# Nanobody variants against a Kiloniella ArsR/SmtB transcription factor

The target, an ArsR/SmtB family transcription factor from Kiloniella: METSNALMIFSAMSQPVRLDMVRILIKAGDSGLLAGEISQALDIRPNTASTNLSILVNSQLLRKERQGRTIRYFVDFEAIKNLLTFLMEDCCGGNPELCQSVIDKVACDNRTGSTPSLNHTQSTK

The starting nanobody (VHH): EVQLVESGGGLVQTGDSLRLSCAASGSISIILSMAWFRQAPGKQRELVARVRILGRTDYADFAKVRFTISRDTAKQTVYLQMSSLRPEDTAVYYCAVLMELEWYWGQGTQVTVSS

Predicted structure:
Amino acid sequence: METSNALMIFSAMSQPVRLDMVRILIKAGDSGLLAGEISQALDIRPNTASTNLSILVNSQLLRKERQGRTIRYFVDFEAIKNLLTFLMEDCCGGNPELCQSVIDKVACDNRTGSTPSLNHTQSTK
Amino acid sequence: EVQLVESGGGLVQTGDSLRLSCAASGSISIILSMAWFRQAPGKQRELVARVRILGRTDYADFAKVRFTISRDTAKQTVYLQMSSLRPEDTAVYYCAVLMELEWYWGQGTQVTVSS
């Protein structure tokens, strides 16, 4: 991932409504959400939802899929992976413990990871 | 299909407190809101309080001061703390969740407040 791509994603998220959209779409995982569901979840008008979703899609952080007469939005989890990898490049300055601490903090209690002990939690989400 | 299990209702006296709880289980799509509604005899069902997926809460005017809604996301459980109960709070209280733009309902729990 290039610096310009990372800056585009950060810029798209630098607004309260758009950040909230990203957070609920991460929670929705591979199921995604319709614009109406996002409007209801955040208590925002349909036009506000449409405008802000377009900004996030244009940054390539979200993708959309037409399903008949509706559009469903998803976080592009490859984009999330590439962004985090870009930030943590070079083994966190030669101190893997720092990166591992962050990774451990965000891991789900379902323990779906392949590392310590312990594959028993239900989701990466 | 989602299953909603309410508990905590009962008969109490004016001025008492109650805590209702509701656990969601089963086939759950993403829950956009969890809420409590109530229905008194001869009245229409009305919203008491709602907690949205990112934690924002909404209250009916009668509930703003005396009731508090909260959510335990790990347990998929919503609570309603009711304080300073009055006879007019007597109703069946329904747990509800919003999924796919539709409300899904529990069977309700009776709250009765005597003088």

The site spanned a helical stretch of the target from Asp20 to Ala28, another around Glu37, Gln40 and Ala41, and the loop residue Asp43. The binder met it through CDR1 (Ile30, Leu32), CDR2 (Arg52, Ile53, Leu54, Arg56) and CDR3 (Leu98, Leu101). Numbering is sequential along each chain, not by an antibody scheme. All structures were modeled, and every binding effect is a prediction drawn from them, not a measurement.

## 1. Arg52Ser

Arg52Ser weakened predicted binding. The CDR2 arginine had formed a salt bridge with target Asp43 and a hydrogen bond to the backbone of target Gln40; serine, probably too short, made no lasting contact. The binder moved, and its Arg56 traded target Asp43 for Asp20, close to the like-charged target Arg23.

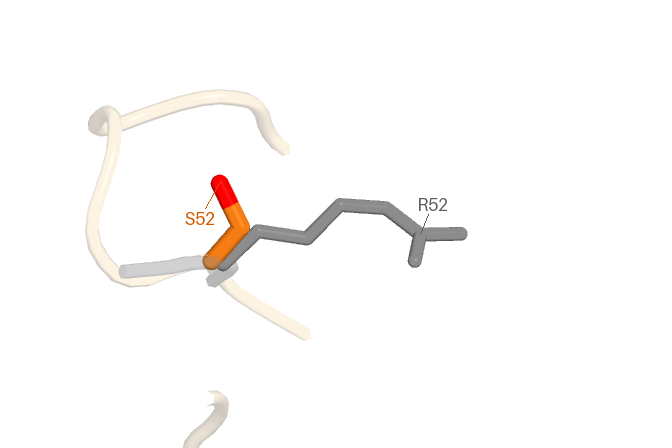
Arg52Ser, with the old binder overlaid on the new pose, the old side chain gray and the new orange; target residues, blue in close-ups, are too distant to appear. Each close-up shows one of several predicted models, with close polar atoms joined by dashes; only those that persist from model to model count as bonds in the text.

## 2. Arg52Phe

Arg52Phe brought a predicted gain and became the running best. The ring gave up arginine's salt bridge and hydrogen bond but still lay against target Asp43, while binder Asp58 came near that same acid. Bulk against this loop apparently could replace charge at position 52.

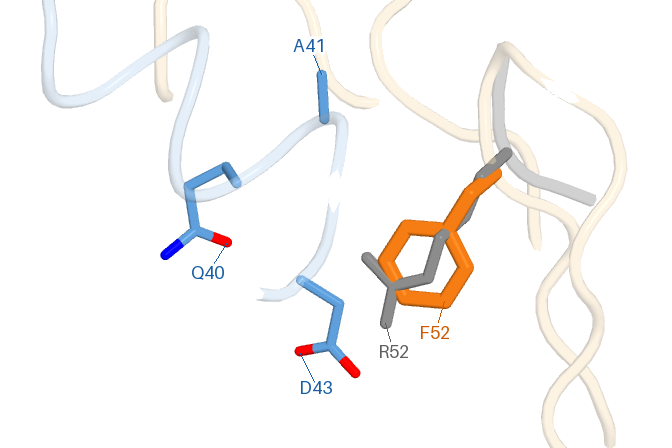
Arg52Phe with target Gln40, Ala41 and Asp43.

## 3. Leu54Phe

The predicted effect of Leu54Phe was negative. The ring kept leucine's contacts with target Asp20, Arg23, Ile24 and Lys27 and added Leu42, but the binder repositioned and its Ile30 left target Ala28. The larger side chain may have fitted only at the expense of packing elsewhere.

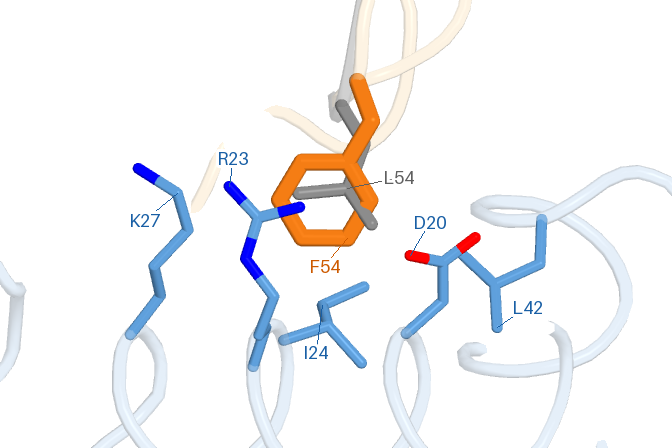
Leu54Phe with target Asp20, Arg23, Ile24, Lys27 and Leu42.

## 4. Phe52Leu

Phe52Leu left predicted binding essentially unchanged, and Phe52 stayed. Leucine only grazed the target from Gln40 to Asp43, but binder Arg50 gained a salt bridge with target Asp43, which may have offset the looser fit.

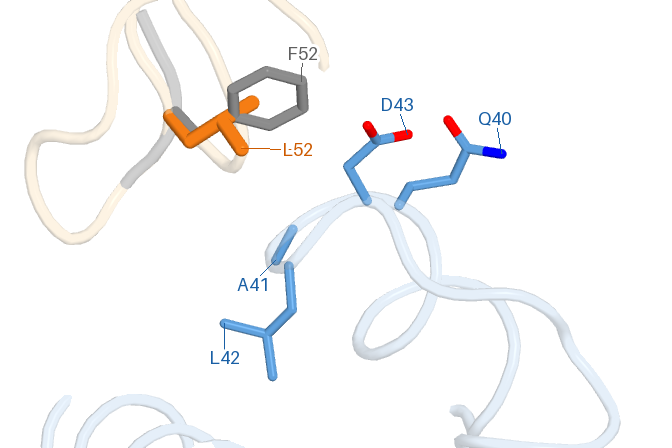
Phe52Leu with target Gln40, Ala41, Leu42 and Asp43.

## 5. Asp58Ser

Asp58Ser made no appreciable predicted difference and was not kept. Serine removed the like-charge pairing with target Asp43 but offered no steady contact of its own. Binder Arg50 gained a hydrogen bond to target Gln40, while binder Leu54 lost target Arg23. Relieving the repulsion alone seemed to be worth little.

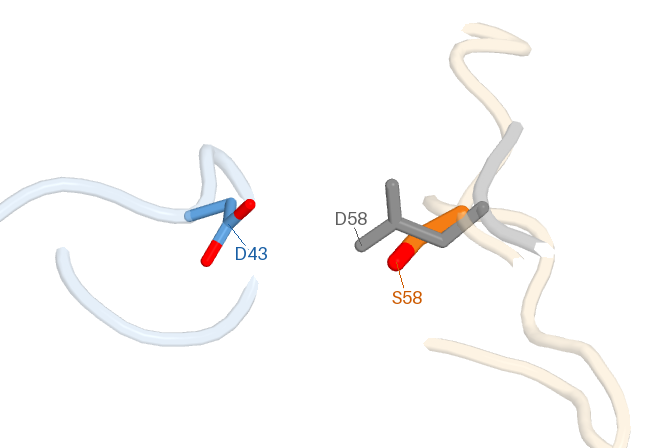
Asp58Ser with target Asp43.

## 6. Ile30Thr, Ile53Ser, Leu98Ala

Ile30Thr, Ile53Ser and Leu98Ala together caused a large predicted loss. Thr30 touched target Leu33 instead of Lys27 and Ala28. Ser53 exchanged packing against target Ile24 and Lys27 for a backbone hydrogen bond with Lys27 and contact with Ala41, and Ala98 hardly reached target Gln40. Lost nonpolar surface was a likely cause, though no edit could be singled out.

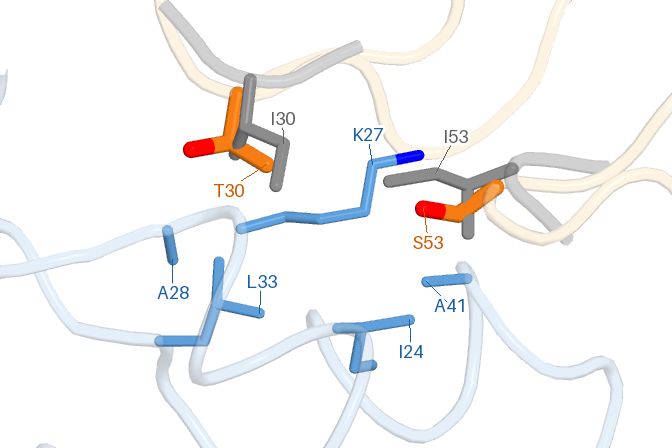
Ile30Thr and Ile53Ser with target Ile24, Lys27, Ala28, Leu33 and Ala41.

## 7. Ile30Leu, Arg56Lys, Asp58Lys

With Ile30Leu, Arg56Lys and Asp58Lys, predicted binding was stronger, and all were carried into the new running best. Leu30 kept target Lys27 and Ala28 and also reached Leu33. Lys56 preserved the salt bridge to target Asp43, Lys58 turned a repulsion into another bridge to it, and binder Arg50 hydrogen-bonded to target Gln40. Better charge matching and wider CDR1 packing were both plausible contributors, but were not tested separately.

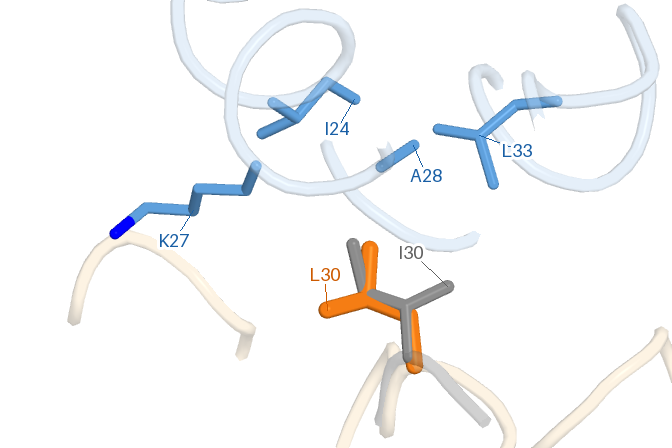
Ile30Leu with target Ile24, Lys27, Ala28 and Leu33.

## 8. Leu30Phe, Leu32Val, Leu101Met

The variant with Leu30Phe, Leu32Val and Leu101Met was a much poorer predicted binder. Phe30 and Met101 kept their predecessors' partners, whereas Val32 held target Ala41 but lost Glu37. CDR2 also loosened, with Ile53, Leu54 and Lys56 losing packing against target Ala41, Leu42 and Asp43, respectively. The contacts did not reveal which edit cost most.

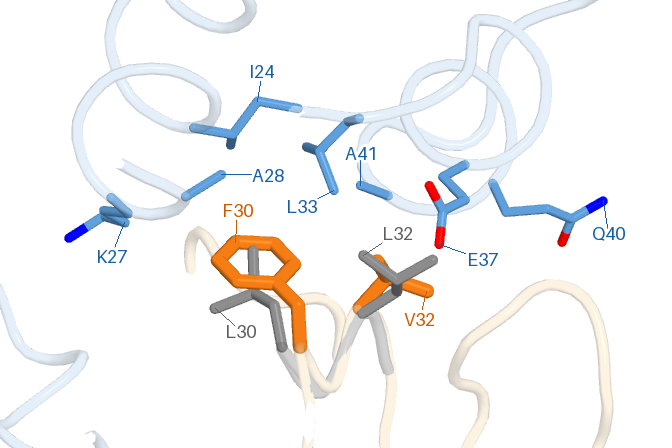
Leu30Phe and Leu32Val, with the old binder overlaid on the new pose, near target Lys27, Ala28, Leu33, Glu37 and Ala41.

## 9. Phe52Gln

Phe52Gln was predicted to destabilize the complex greatly. In the running best, the ring rested against target Gln40, Ala41 and Asp43; glutamine merely brushed Ala41 and Leu42. The binder settled differently, its Ile53 and Leu54 leaving target Ala41 and Leu42. New salt bridges, from binder Arg50 to target Asp43 and binder Lys56 to target Asp20, did not compensate. A neutral polar side chain seemed a poor substitute for hydrophobic bulk.

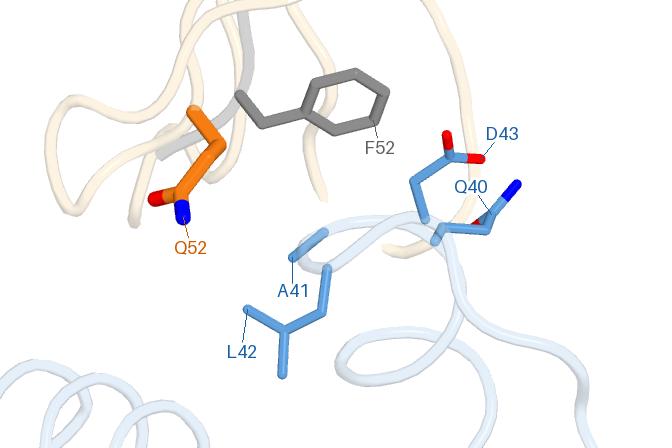
Phe52Gln with target Gln40, Ala41, Leu42 and Asp43.

## 10. Phe52Tyr, Ile53Tyr, Leu101Asn

Combining Phe52Tyr, Ile53Tyr and Leu101Asn gave far weaker predicted binding. Tyr52 lost target Gln40, and Tyr53 swapped target Lys27 for Ile24 while forming a backbone-to-backbone hydrogen bond with Ala41. Asn101 made a backbone hydrogen bond with target Glu37 but lost Gly36 and Gln40. In the altered pose, the new bonds apparently did not repay the lost packing.

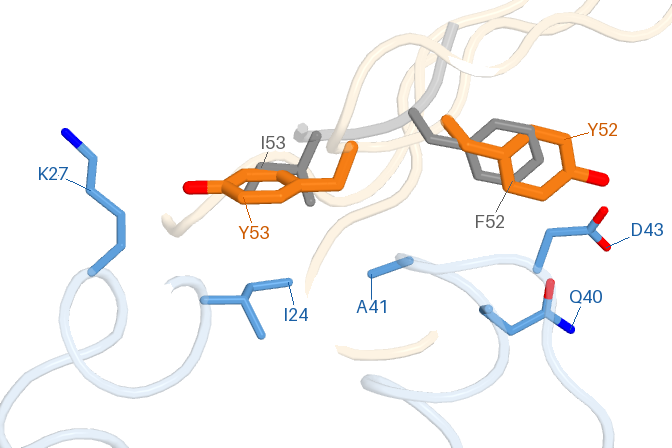
Ile53Tyr and Phe52Tyr with target Ile24, Lys27, Gln40, Ala41 and Asp43.

## 11. Leu30Val, Leu98Phe, Glu100Arg

Leu30Val, Leu98Phe and Glu100Arg had a negative predicted effect. Val30 retained only target Ala28, and Phe98 still met target Gln40. Arg100, like the glutamate before it, scarcely contacted target Glu37, so the charge reversal yielded no salt bridge. The binder shifted and lost packing at Ile53, Leu54 and Leu101, leaving the cause uncertain.

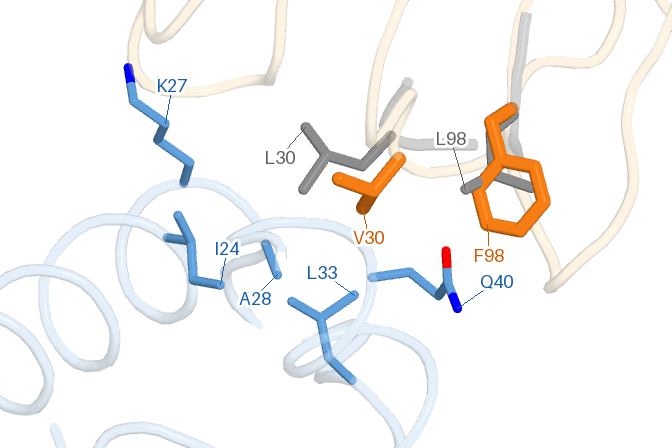
Leu30Val and Leu98Phe with target Lys27, Ala28, Leu33 and Gln40.

## 12. Arg50Asn, Phe52Leu, Leu54Arg

A large predicted loss followed Arg50Asn, Phe52Leu and Leu54Arg. Asn50 and Leu52 both lost target Gln40, and the binder moved. Arg54 formed a salt bridge with target Asp20 but also sat near the positive target Arg23. Leu52 had been tolerated earlier, when Arg50 was there to bridge to target Asp43, so both the missing arginine and the new charge at 54 were suspects.

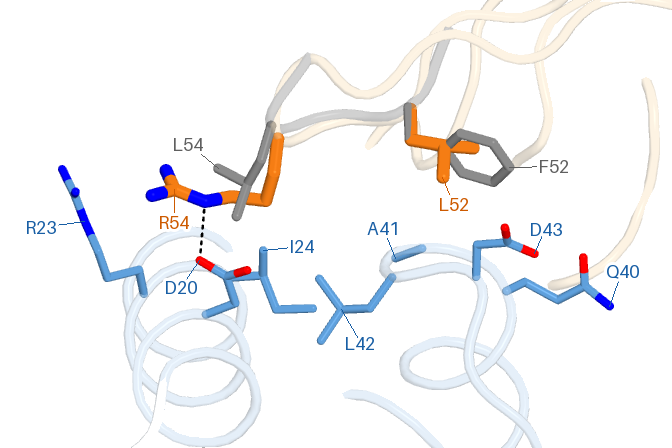
Leu54Arg and Phe52Leu, with the old binder overlaid on the new pose, near target Asp20, Arg23, Ile24, Ala41 and Asp43.

## 13. Leu32Val

Leu32Val alone made a poorer predicted binder. The shorter CDR1 side chain again kept target Ala41 and lost Glu37. Binder Ile53, Leu54 and Leu101 let go of target Ala41, Leu42 and Gln40, respectively, although binder Glu100 gained a backbone hydrogen bond with target Glu37. Leucine's reach seemed to help seat the other loops. The loss was smaller than in variant 8, suggesting that the other edits there had added to it.

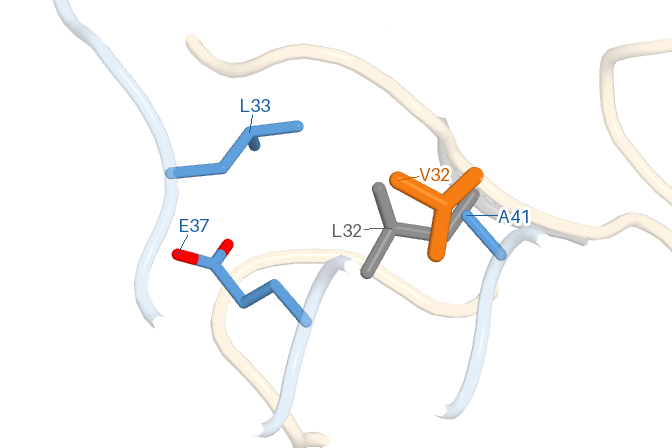
Leu32Val with target Leu33, Glu37 and Ala41.

## 14. Leu101Thr

Predicted binding fell with Leu101Thr. The CDR3 leucine had covered target Gly36, Glu37 and Gln40, whereas threonine reached only Glu37, and binder Arg50 lost its hydrogen bond to target Gln40. Glycine leaves a helix surface exposed, and a longer nonpolar side chain probably covered it better.

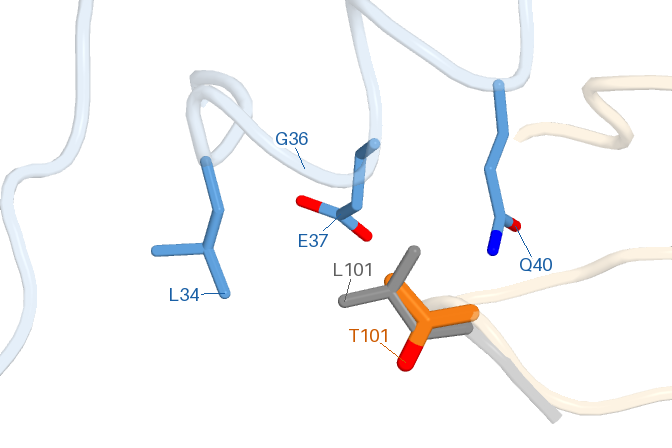
Leu101Thr with target Leu34, Gly36, Glu37 and Gln40.

## 15. Leu30Gln

Leu30Gln was predicted to destabilize the complex. Glutamine kept target Leu33 but lost Lys27 and Ala28. The alanine methyl and lysine's hydrocarbon stem offer a nonpolar patch that likely suited leucine better than an amide.

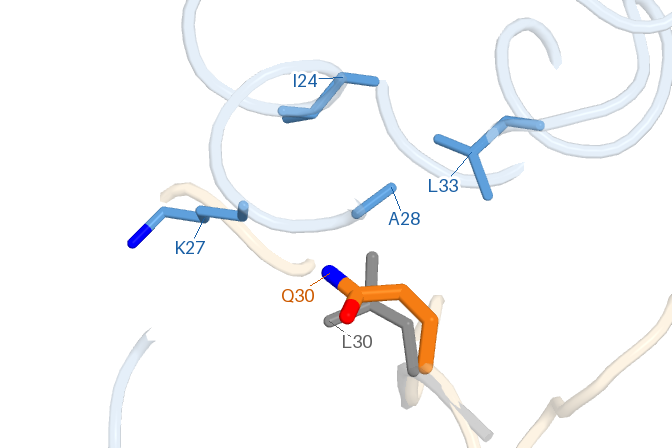
Leu30Gln with target Ile24, Lys27, Ala28 and Leu33.

## 16. Ile53Leu, Glu100Asp, Leu101Ile

Ile53Leu, Glu100Asp and Leu101Ile produced a strongly negative predicted effect. Leu53 traded target Ala41 for Ile24, Asp100 brought its negative charge near target Glu37, and Ile101 lost target Gln40. Binder Leu30 also left target Lys27. Each edit was chemically conservative, but changed shapes and the new repulsion may have added up.

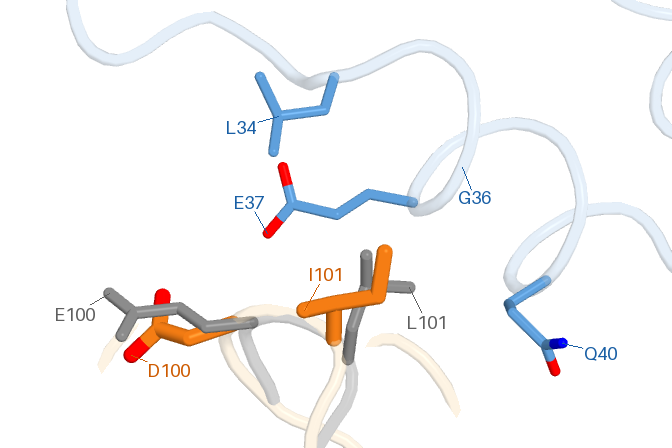
Leu101Ile and Glu100Asp with target Leu34, Gly36, Glu37 and Gln40.

## 17. Leu30Arg, Leu32Met, Ile53Met

Predicted binding was much weaker with Leu30Arg, Leu32Met and Ile53Met. Arg30 replaced leucine's packing with a hydrogen bond to the backbone of target Lys27. Met32 added target Gln40, while Met53 swapped target Lys27 for Ile24 and hydrogen-bonded to Ala41 through the backbone. Uncovering the nonpolar patch at position 30 would fit the Leu30Gln result, but was not isolated here.

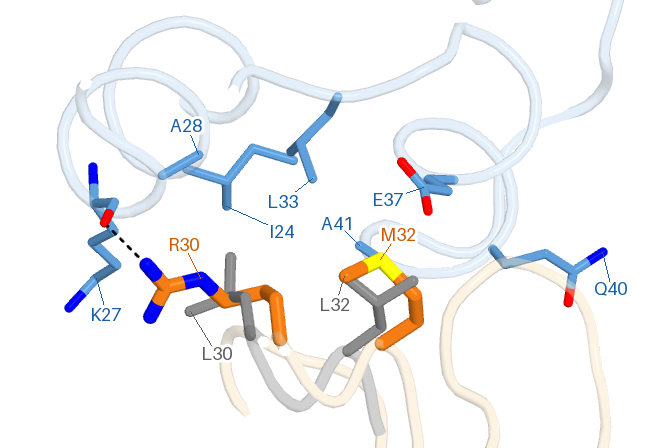
Leu32Met and Leu30Arg with target Lys27, Ala28, Leu33, Glu37, Gln40 and Ala41.

## The best design and what the target favors

Variant 7 was the best overall, carrying Ile30Leu, Arg52Phe, Arg56Lys and Asp58Lys. It was a far better predicted binder than the start, with a confidently modeled interface.

Its sequence: EVQLVESGGGLVQTGDSLRLSCAASGSISLILSMAWFRQAPGKQRELVARVFILGKTKYADFAKVRFTISRDTAKQTVYLQMSSLRPEDTAVYYCAVLMELEWYWGQGTQVTVSS

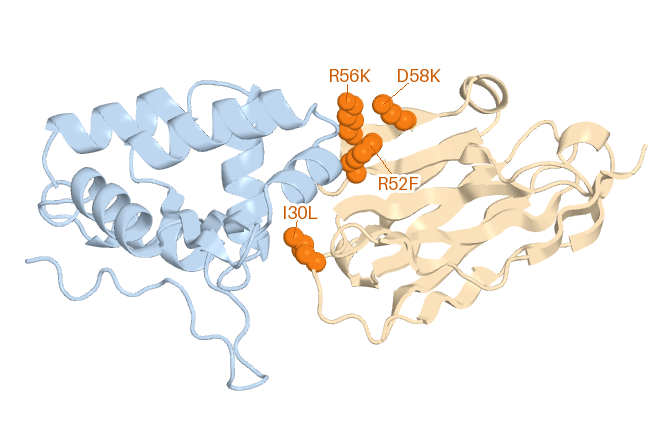
The final complex, with the target pale blue, the binder pale orange and the side chains that differ from the start as orange spheres.

The predictions favored hydrophobic side chains on the target's helices and positive charge beside its Asp43. Single edits supported leucine at binder position 30 (over target Lys27, Ala28 and Leu33), 32 (Glu37 and Ala41), 54 (Asp20, Ile24 and Leu42) and 101 (Gly36, Glu37 and Gln40). Position 52 favored hydrophobic bulk, with leucine about matching phenylalanine in the presence of Arg50.

Other preferences rested on combined edits and were less certain. These were binder Lys56 and Lys58 bridging to target Asp43, binder Arg50 and Leu98 meeting target Gln40, and binder Ile53 lying against target Lys27 and Ala41.

The predictions argued against neutral polar residues at binder positions 30, 52 and 101, a shorter side chain at 32 and a phenyl ring at 54. More tentatively, they disfavored arginine at 54 and aspartate at 100, each near a like charge on the target. New hydrogen bonds or salt bridges seldom made up for disrupted hydrophobic packing in these models.